Researcher: The target is a DUF4312 family protein from Bacillaceae. Its sequence is: MNKKITDYIYVHGKGSSKKKAVSQALAKIQSEVMRKYHDHMIIRVEPLDVEISNSEEEKYIEKFLFFFFKREKINVSVELKITVSLFLLELCRENRGGWNV

The starting binder is a nanobody of 125 residues: QVQLQESGGGLVQPGGSLRLSCAASGLFAAAYTMGWFRQAPGKEREFVAMIPPSGGSTDYADSVKGRFTISRDNGKNTVYLQMDSLKPEDTAVYYCAAASLFLKPGRNPSDYASWGQGTQVTVSS

Co-folded model of the target and the binder:
Amino acid sequence: MNKKITDYIYVHGKGSSKKKAVSQALAKIQSEVMRKYHDHMIIRVEPLDVEISNSEEEKYIEKFLFFFFKREKINVSVELKITVSLFLLELCRENRGGWNV
Amino acid sequence: QVQLQESGGGLVQPGGSLRLSCAASGLFAAAYTMGWFRQAPGKEREFVAMIPPSGGSTDYADSVKGRFTISRDNGKNTVYLQMDSLKPEDTAVYYCAAASLFLKPGRNPSDYASWGQGTQVTVSS
Repeated sequence: MNKKITDYIYVHGKGSSKKKAVSQALAKIQSEVMRKYHDHMIIRVEPLDVEISNSEEEKYIEKFLFFFFKREKINVSVELKITVSLFLLELCRENRGGWNV
Repeated sequence: QVQLQESGGGLVQPGGSLRLSCAASGLFAAAYTMGWFRQAPGKEREFVAMIPPSGGSTDYADSVKGRFTISRDNGKNTVYLQMDSLKPEDTAVYYCAAASLFLKPGRNPSDYASWGQGTQVTVSS
């Protein structure tokens, strides 16, 4: 029987816009779940919800052509809180008190 | 859930090039490993290429390696298949697919949970 749990994971992203920063962060969900649960038998992960838990913007001025031209640029950093549903393989069905632990 | 729509197919001469696009929608579209498959008439759907969310560690079928390039733009939630040096054997319906989350998908279609409707690529004189 599969064990279903709910957890929160946090992923970070950067980009030239909030949309790009969020998209980059979302691309890290799988690796972060695998890192956090690397000692488990994971059958399935379902991301259920996303919240922006922190967002920072940095505006700066690029200068070129000996300071004749200036352009304003934006760096966006975000932290996302992802609600995930995990389906884990239940390993205790056949064992009494754990095998070799 | 992710929904997928392919575009960019068409008729091309041997040696030509095409770029397929796959628009992915859904809140978590950027989180999925994405793949391209193809199905020629009378054949089973076969693996073409795969790209993880990070964009690294891509995989290609031996028959297309060196000629096709998979890429993604997570800002646009779009996956691309650049097809160069096209051959008549590349004629097929090309499908975009999104893997089940958490597992490294292999080359088997069963590793992929969501599919587009497909786009026809015809390589002919």

Which part of the target are we looking at?

Modeller: The site combines helical residues between S23 and M34 with strand residues from M41 to V50. Numbering runs sequentially along each chain, with no antibody scheme. Every structure and outcome here comes from prediction, not measurement.

Researcher: Is the binder's F28K variant, in CDR1, going to bind the target worse?

Modeller: Yes, it is predicted to bind worse. A flexible, charged chain replaces an aromatic ring, but neither version has a reliable placement on the target, so contacts cannot explain the loss. The starting design remains the parent sequence.

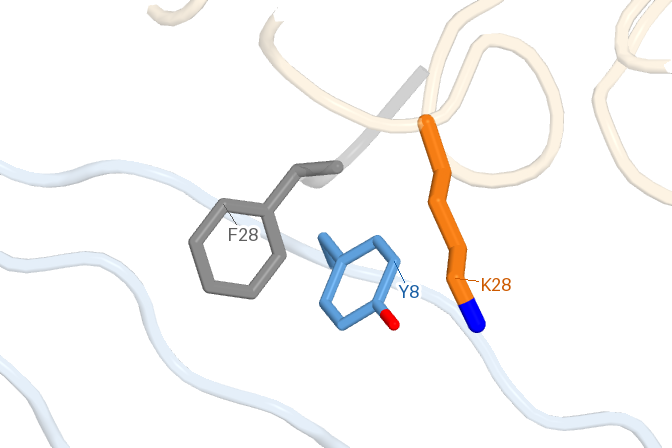
F28K near target Y8, with the old binder laid onto the new pose, the old side chain gray, the new one orange and target residues blue. The close-ups each come from a single predicted structure, whose polar contacts are dashed; the text follows the consensus of the predictions, so the two can differ.

Researcher: If F28L goes in instead, is the complex more or less stable?

Modeller: Less stable, by prediction. The pose is still uncertain, though the result suggests that being hydrophobic is not enough here. F28 stays.

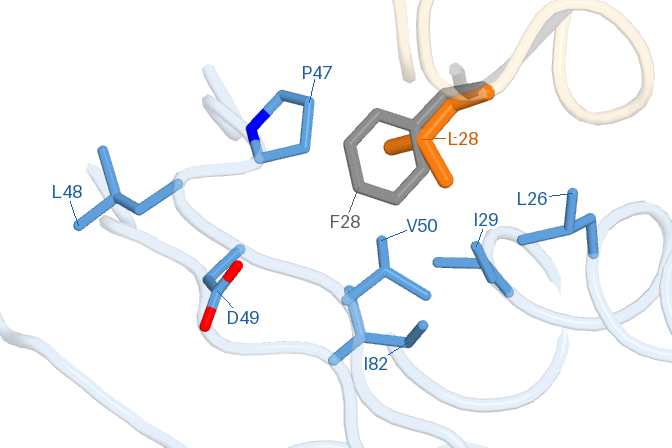
F28L with target L26, I29, P47 and V50.

Researcher: Should I expect L101N, in CDR3, to leave binding intact or change it?

Modeller: Expect it to stay about intact. Trading leucine for a polar amide leaves the placement unresolved, and the replacement is not kept.

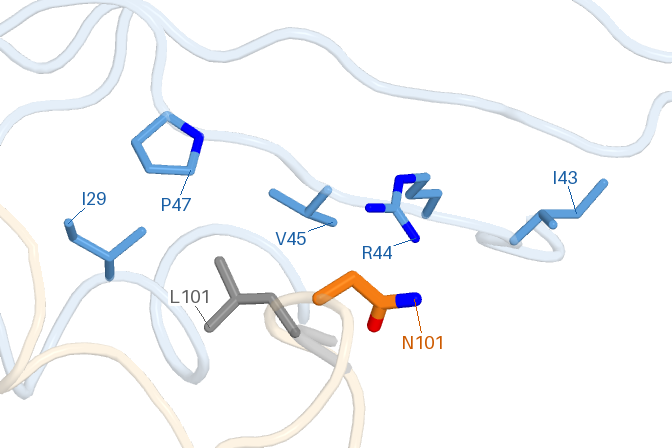
L101N with target I43, R44 and V45.

Researcher: Do L101V and A113D together, both in CDR3, raise, lower or preserve binding?

Modeller: They raise predicted binding, and this candidate becomes the parent sequence. A credible pose emerges, with binder V101 resting against target R44, while D113 has no consistent partner. The smaller, branched valine may suit the strand, but I cannot separate its effect from the aspartate's.

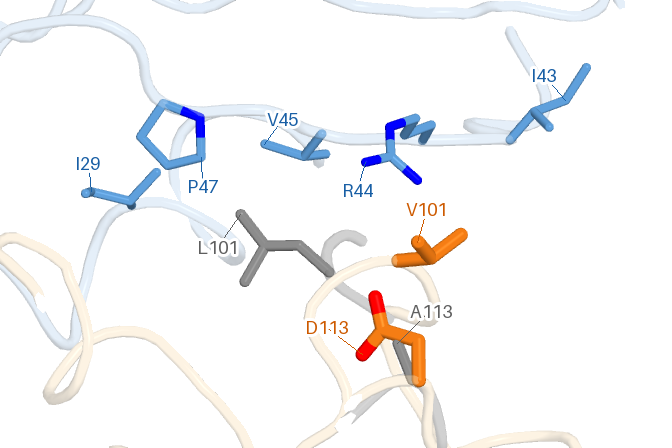
L101V and A113D with target I43, R44, V45 and P47.

Researcher: How does a candidate with F28I and A31S in CDR1, plus P53S in CDR2, compare with the parent sequence in affinity?

Modeller: It is predicted to fall far short, and is dropped. In the parent, F28 nestles among target L26, I29, P47, L48, D49, V50 and I82, while A31 meets target I29 and P53 meets target A27. The candidate has no dependable pose. Disturbing three largely nonpolar contacts probably costs too much, though no single replacement can be blamed.

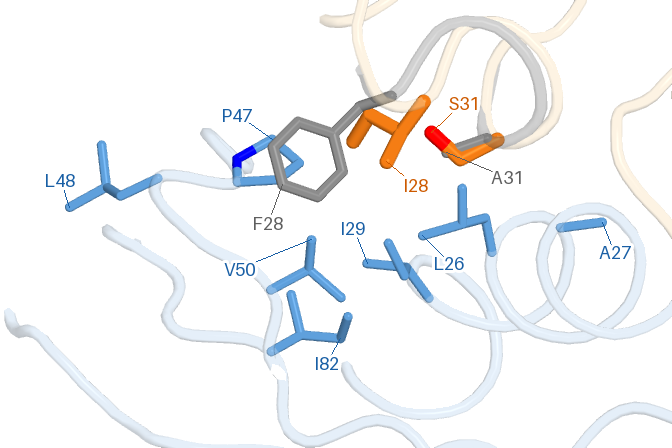
F28I and A31S, with the variant laid onto the earlier design's pose, near target L26, A27, I29 and P47.

Researcher: Is L27R, in CDR1, going to make binding worse?

Modeller: No, predicted binding improves. L27 lies against target V50, whereas R27 forms a salt bridge with target D49 and a hydrogen bond to the backbone of L48. Arginine's long reach and charged tip seem to suit this polar spot. R27 joins the parent sequence.

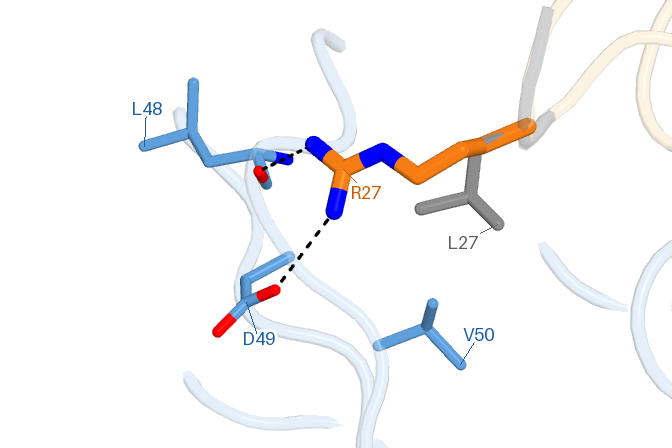
L27R with target L48, D49 and V50.

Researcher: If F28L goes into this new parent, is the complex more or less stable?

Modeller: Less stable in the model, so F28 stays. The ring touches target L26, I29 and P47 through V50, while leucine retains only P47 and V50. Binder P53 picks up target Q30, but R27 loses its hydrogen bond to L48. Leucine appears too small to fill the space.

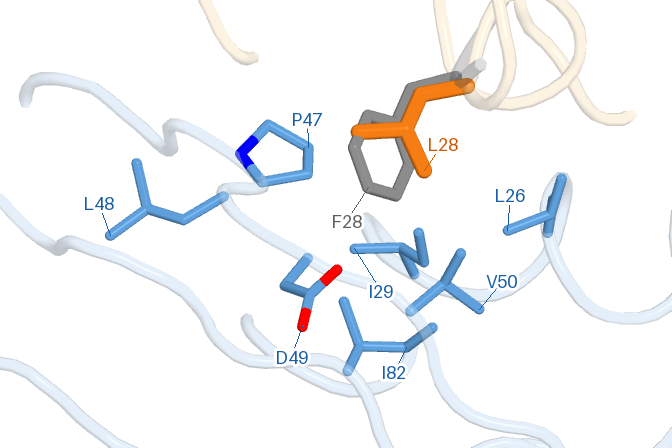
F28L with target L26, I29 and P47 through V50.

Researcher: Should I expect F28Y to leave binding intact?

Modeller: No, expect a large change for the worse. Phenylalanine's broad packing gives way to a complex with no trustworthy placement. Tyrosine adds only a hydroxyl, so I infer that the pocket lacks either room or a hydrogen-bond partner for it. The parent sequence stands.

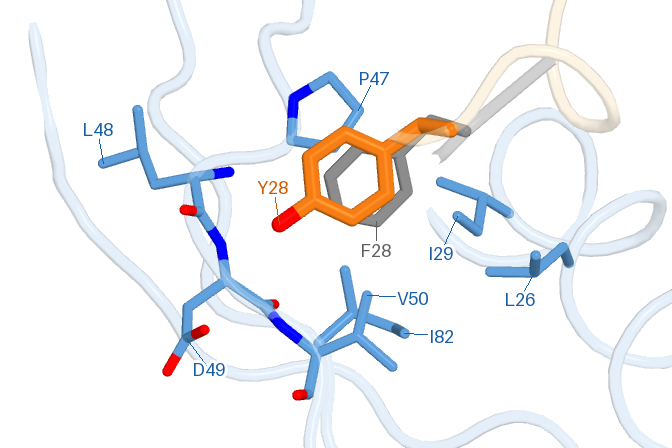
F28Y with target L26, I29, V50 and I82.

Researcher: Does R27P, combined with L103I in CDR3, raise, lower or preserve binding?

Modeller: It lowers predicted binding sharply, and neither is kept. Proline gives up arginine's salt bridge and hydrogen bond, and only grazes target L26. Binder L103 covers target Q30, M34, I42 and V45, but isoleucine reaches just M34 and I42. Both losses may contribute.

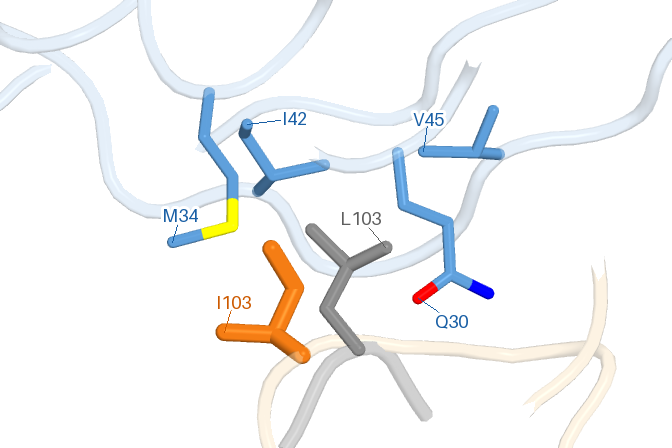
L103I with target Q30, M34, I42 and V45.

Researcher: How does F102V, in CDR3, compare with the parent sequence in affinity?

Modeller: It matches the parent closely in predicted affinity. Neither side chain holds a lasting contact with the target, which may be why the ring is dispensable. Binder A30 loses its contact with target S23, and the candidate is not carried forward.

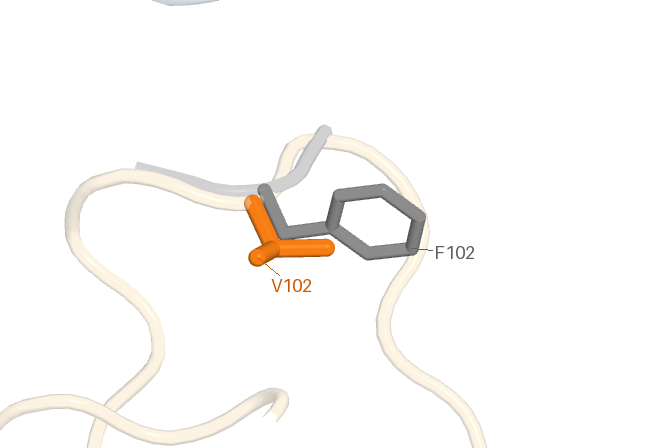
F102V, with no target residue close enough to be drawn.

Researcher: Is a candidate with F28L, plus S100A and V101L in CDR3, going to bind worse?

Modeller: Yes, far worse by prediction, and it is set aside. The parent has F28 in its pocket, S100 brushing target V45 and V101 against target R44, while the candidate cannot be placed with confidence. F28L is already unfavorable alone, and the CDR3 replacements may add to the cost.

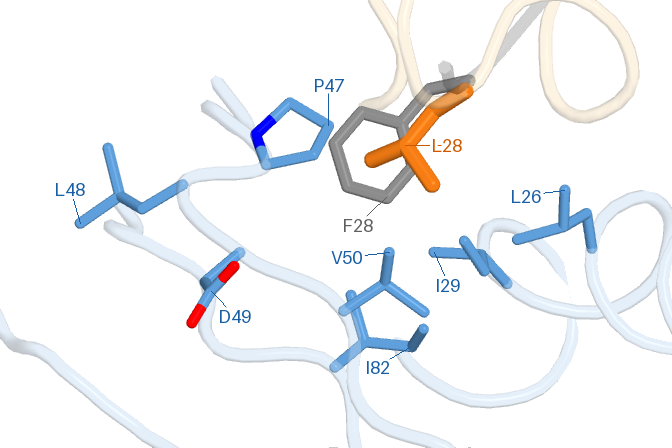
F28L with target L26, P47, V50 and I82.

Researcher: With F28L, S100A and F102V, is the complex more or less stable?

Modeller: Less stable, as modelled, so the parent is unchanged. L28 holds target P47, L48 and V50 but misses L26, I29 and D49. A100 and V102 only skim the target strand between I43 and P47. The thinner packing at position 28 is a plausible cause, given how F28L fares alone.

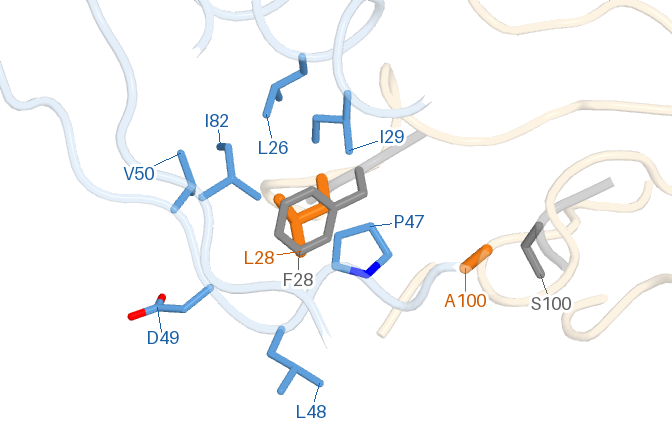
F28L and S100A with target L26, I29, P47, L48 and V50.

Researcher: Should I expect Y32K, in CDR1, to leave binding intact or change it?

Modeller: Expect a change for the worse. Tyrosine lightly touches target Q30 and P47, and lysine keeps only the touch on Q30. Such faint contacts do not explain the result well. Y32 stays.

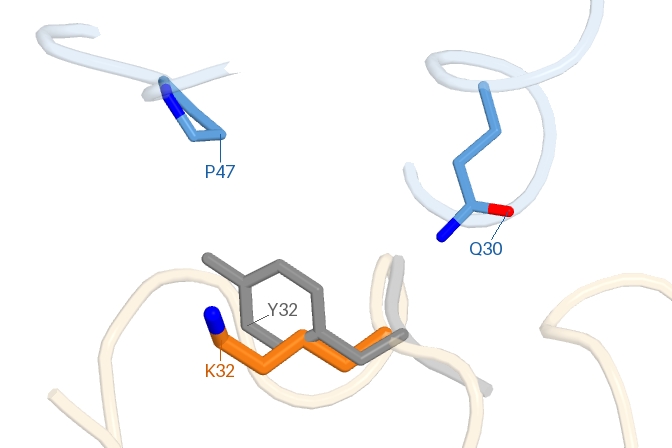
Y32K with target Q30 and P47.

Researcher: Do S100A, F102V and G106L, all in CDR3, raise, lower or preserve binding?

Modeller: They raise predicted binding greatly, and all three enter the parent sequence. Where S100 merely brushes target V45, A100 makes a backbone-to-backbone hydrogen bond with it and leans on E46. Unlike the disengaged F102, V102 bonds to the backbone of target I43 through its own and packs against Q30, M34, I42 and V45. Elsewhere, binder Y32 settles onto P47, T33 hydrogen-bonds to Q30 and P53 contacts Q30, while F28 loses I29.

CDR3 appears to pair with the target strand, an arrangement that suits valine. L106 has no stable target contact, but replacing a flexible glycine may reshape the loop. F102V alone changes little and G106L is never isolated, so the credit belongs to the combination.

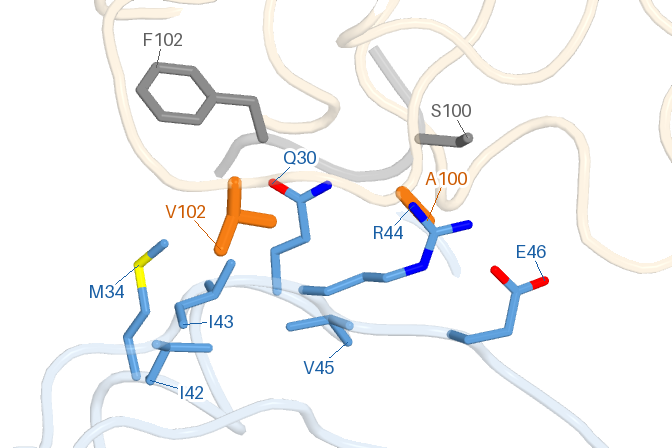
F102V and S100A with target Q30, M34 and I42 through E46.

Researcher: How does T33F, in CDR1, compare with this parent in affinity?

Modeller: Its predicted affinity falls far below the parent's, so T33 stays. Phenylalanine lies against target Q30 but cannot supply threonine's hydrogen bond. Binder A31 also loses its backbone hydrogen bond to Q30, P53 leaves Q30 and Y32 leaves P47, although L103 gains target I43. The bulky ring probably disrupts the close fit around Q30.

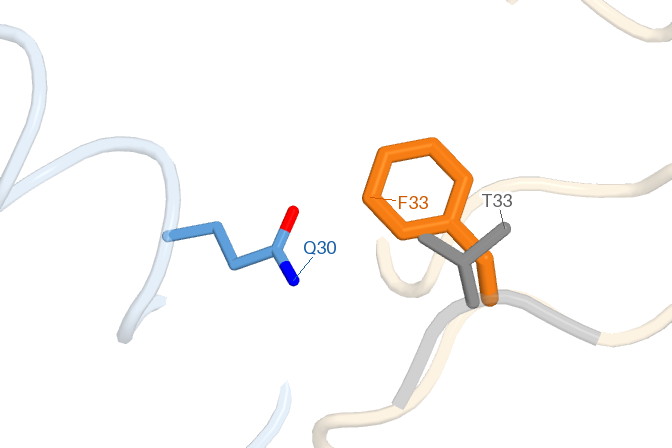
T33F with target Q30.

Researcher: Is a candidate with A30I in CDR1 and A100M in CDR3 going to bind worse?

Modeller: Yes, it is predicted to bind much worse, and neither replacement is kept. I30 adds target A27 to its S23 contact. M100 keeps the V45 backbone bond and packs against Q30, V45 and P47 instead of E46, while binder F28 and A31 gain I29. However, Y32 loses P47, and V102 loses both Q30 and its backbone bond to I43. The extra bulk may disturb the strand pairing, though either replacement could be responsible.

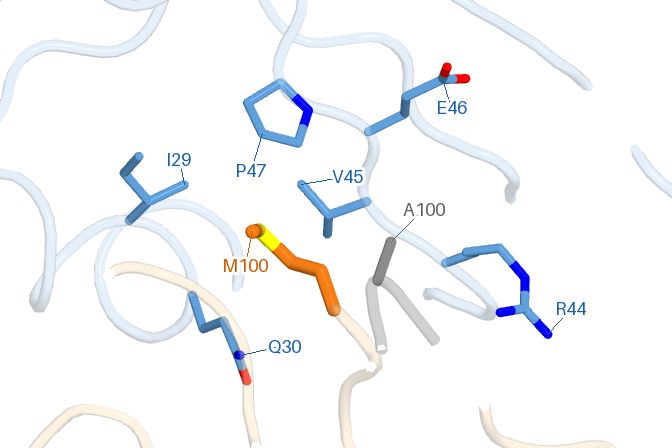
A100M with target Q30, V45, E46 and P47.

Researcher: Which design comes out best overall?

Modeller: The one carrying L27R, S100A, L101V, F102V, G106L and A113D, which is predicted to bind far better than the start and has a confidently modelled interface: QVQLQESGGGLVQPGGSLRLSCAASGRFAAAYTMGWFRQAPGKEREFVAMIPPSGGSTDYADSVKGRFTISRDNGKNTVYLQMDSLKPEDTAVYYCAAAAVVLKPLRNPSDYDSWGQGTQVTVSS

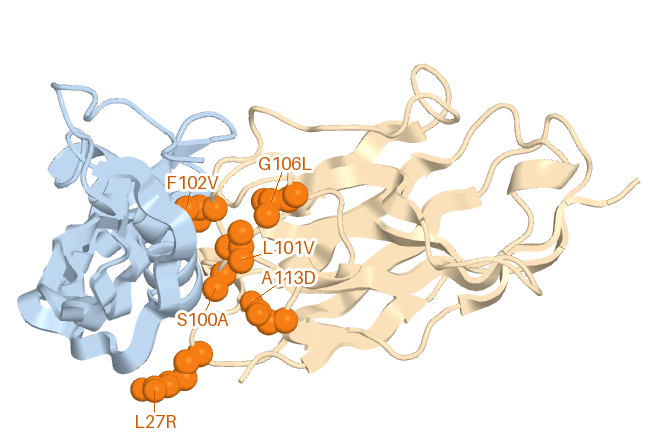
The whole final complex, with the target pale blue, the binder pale orange and side chains that differ from the start as orange spheres.

Researcher: What does this target want from a binder?

Modeller: In CDR1, the predictions favor phenylalanine at 28, against target L26 and P47 through V50, with arginine at 27 reaching D49 and the L48 backbone. They favor a compact hydrogen-bonding residue at 33, where threonine joins the binder's A31 backbone and P53 around target Q30. Tyrosine at 32 rests on target P47 and hydrogen-bonds to E46.

In CDR3, they favor small A100 and branched V102, in a loop that also carries L106, pairing with the backbone of target V45 and I43. V102 covers the hydrophobic patch at M34, I42 and V45, and L103 meets target M41. Binder D113 forms a salt bridge with target R44, though it also sits near the like charge of E46.

They disfavor smaller, charged or hydroxyl-bearing replacements at 28, lysine at 32 and a bulky ring at 33. Proline at 27 and added bulk at 30 and 100 are also suspect, though seen only in combinations. Extra packing does not appear to pay when it costs hydrogen bonds to Q30 or the target strand.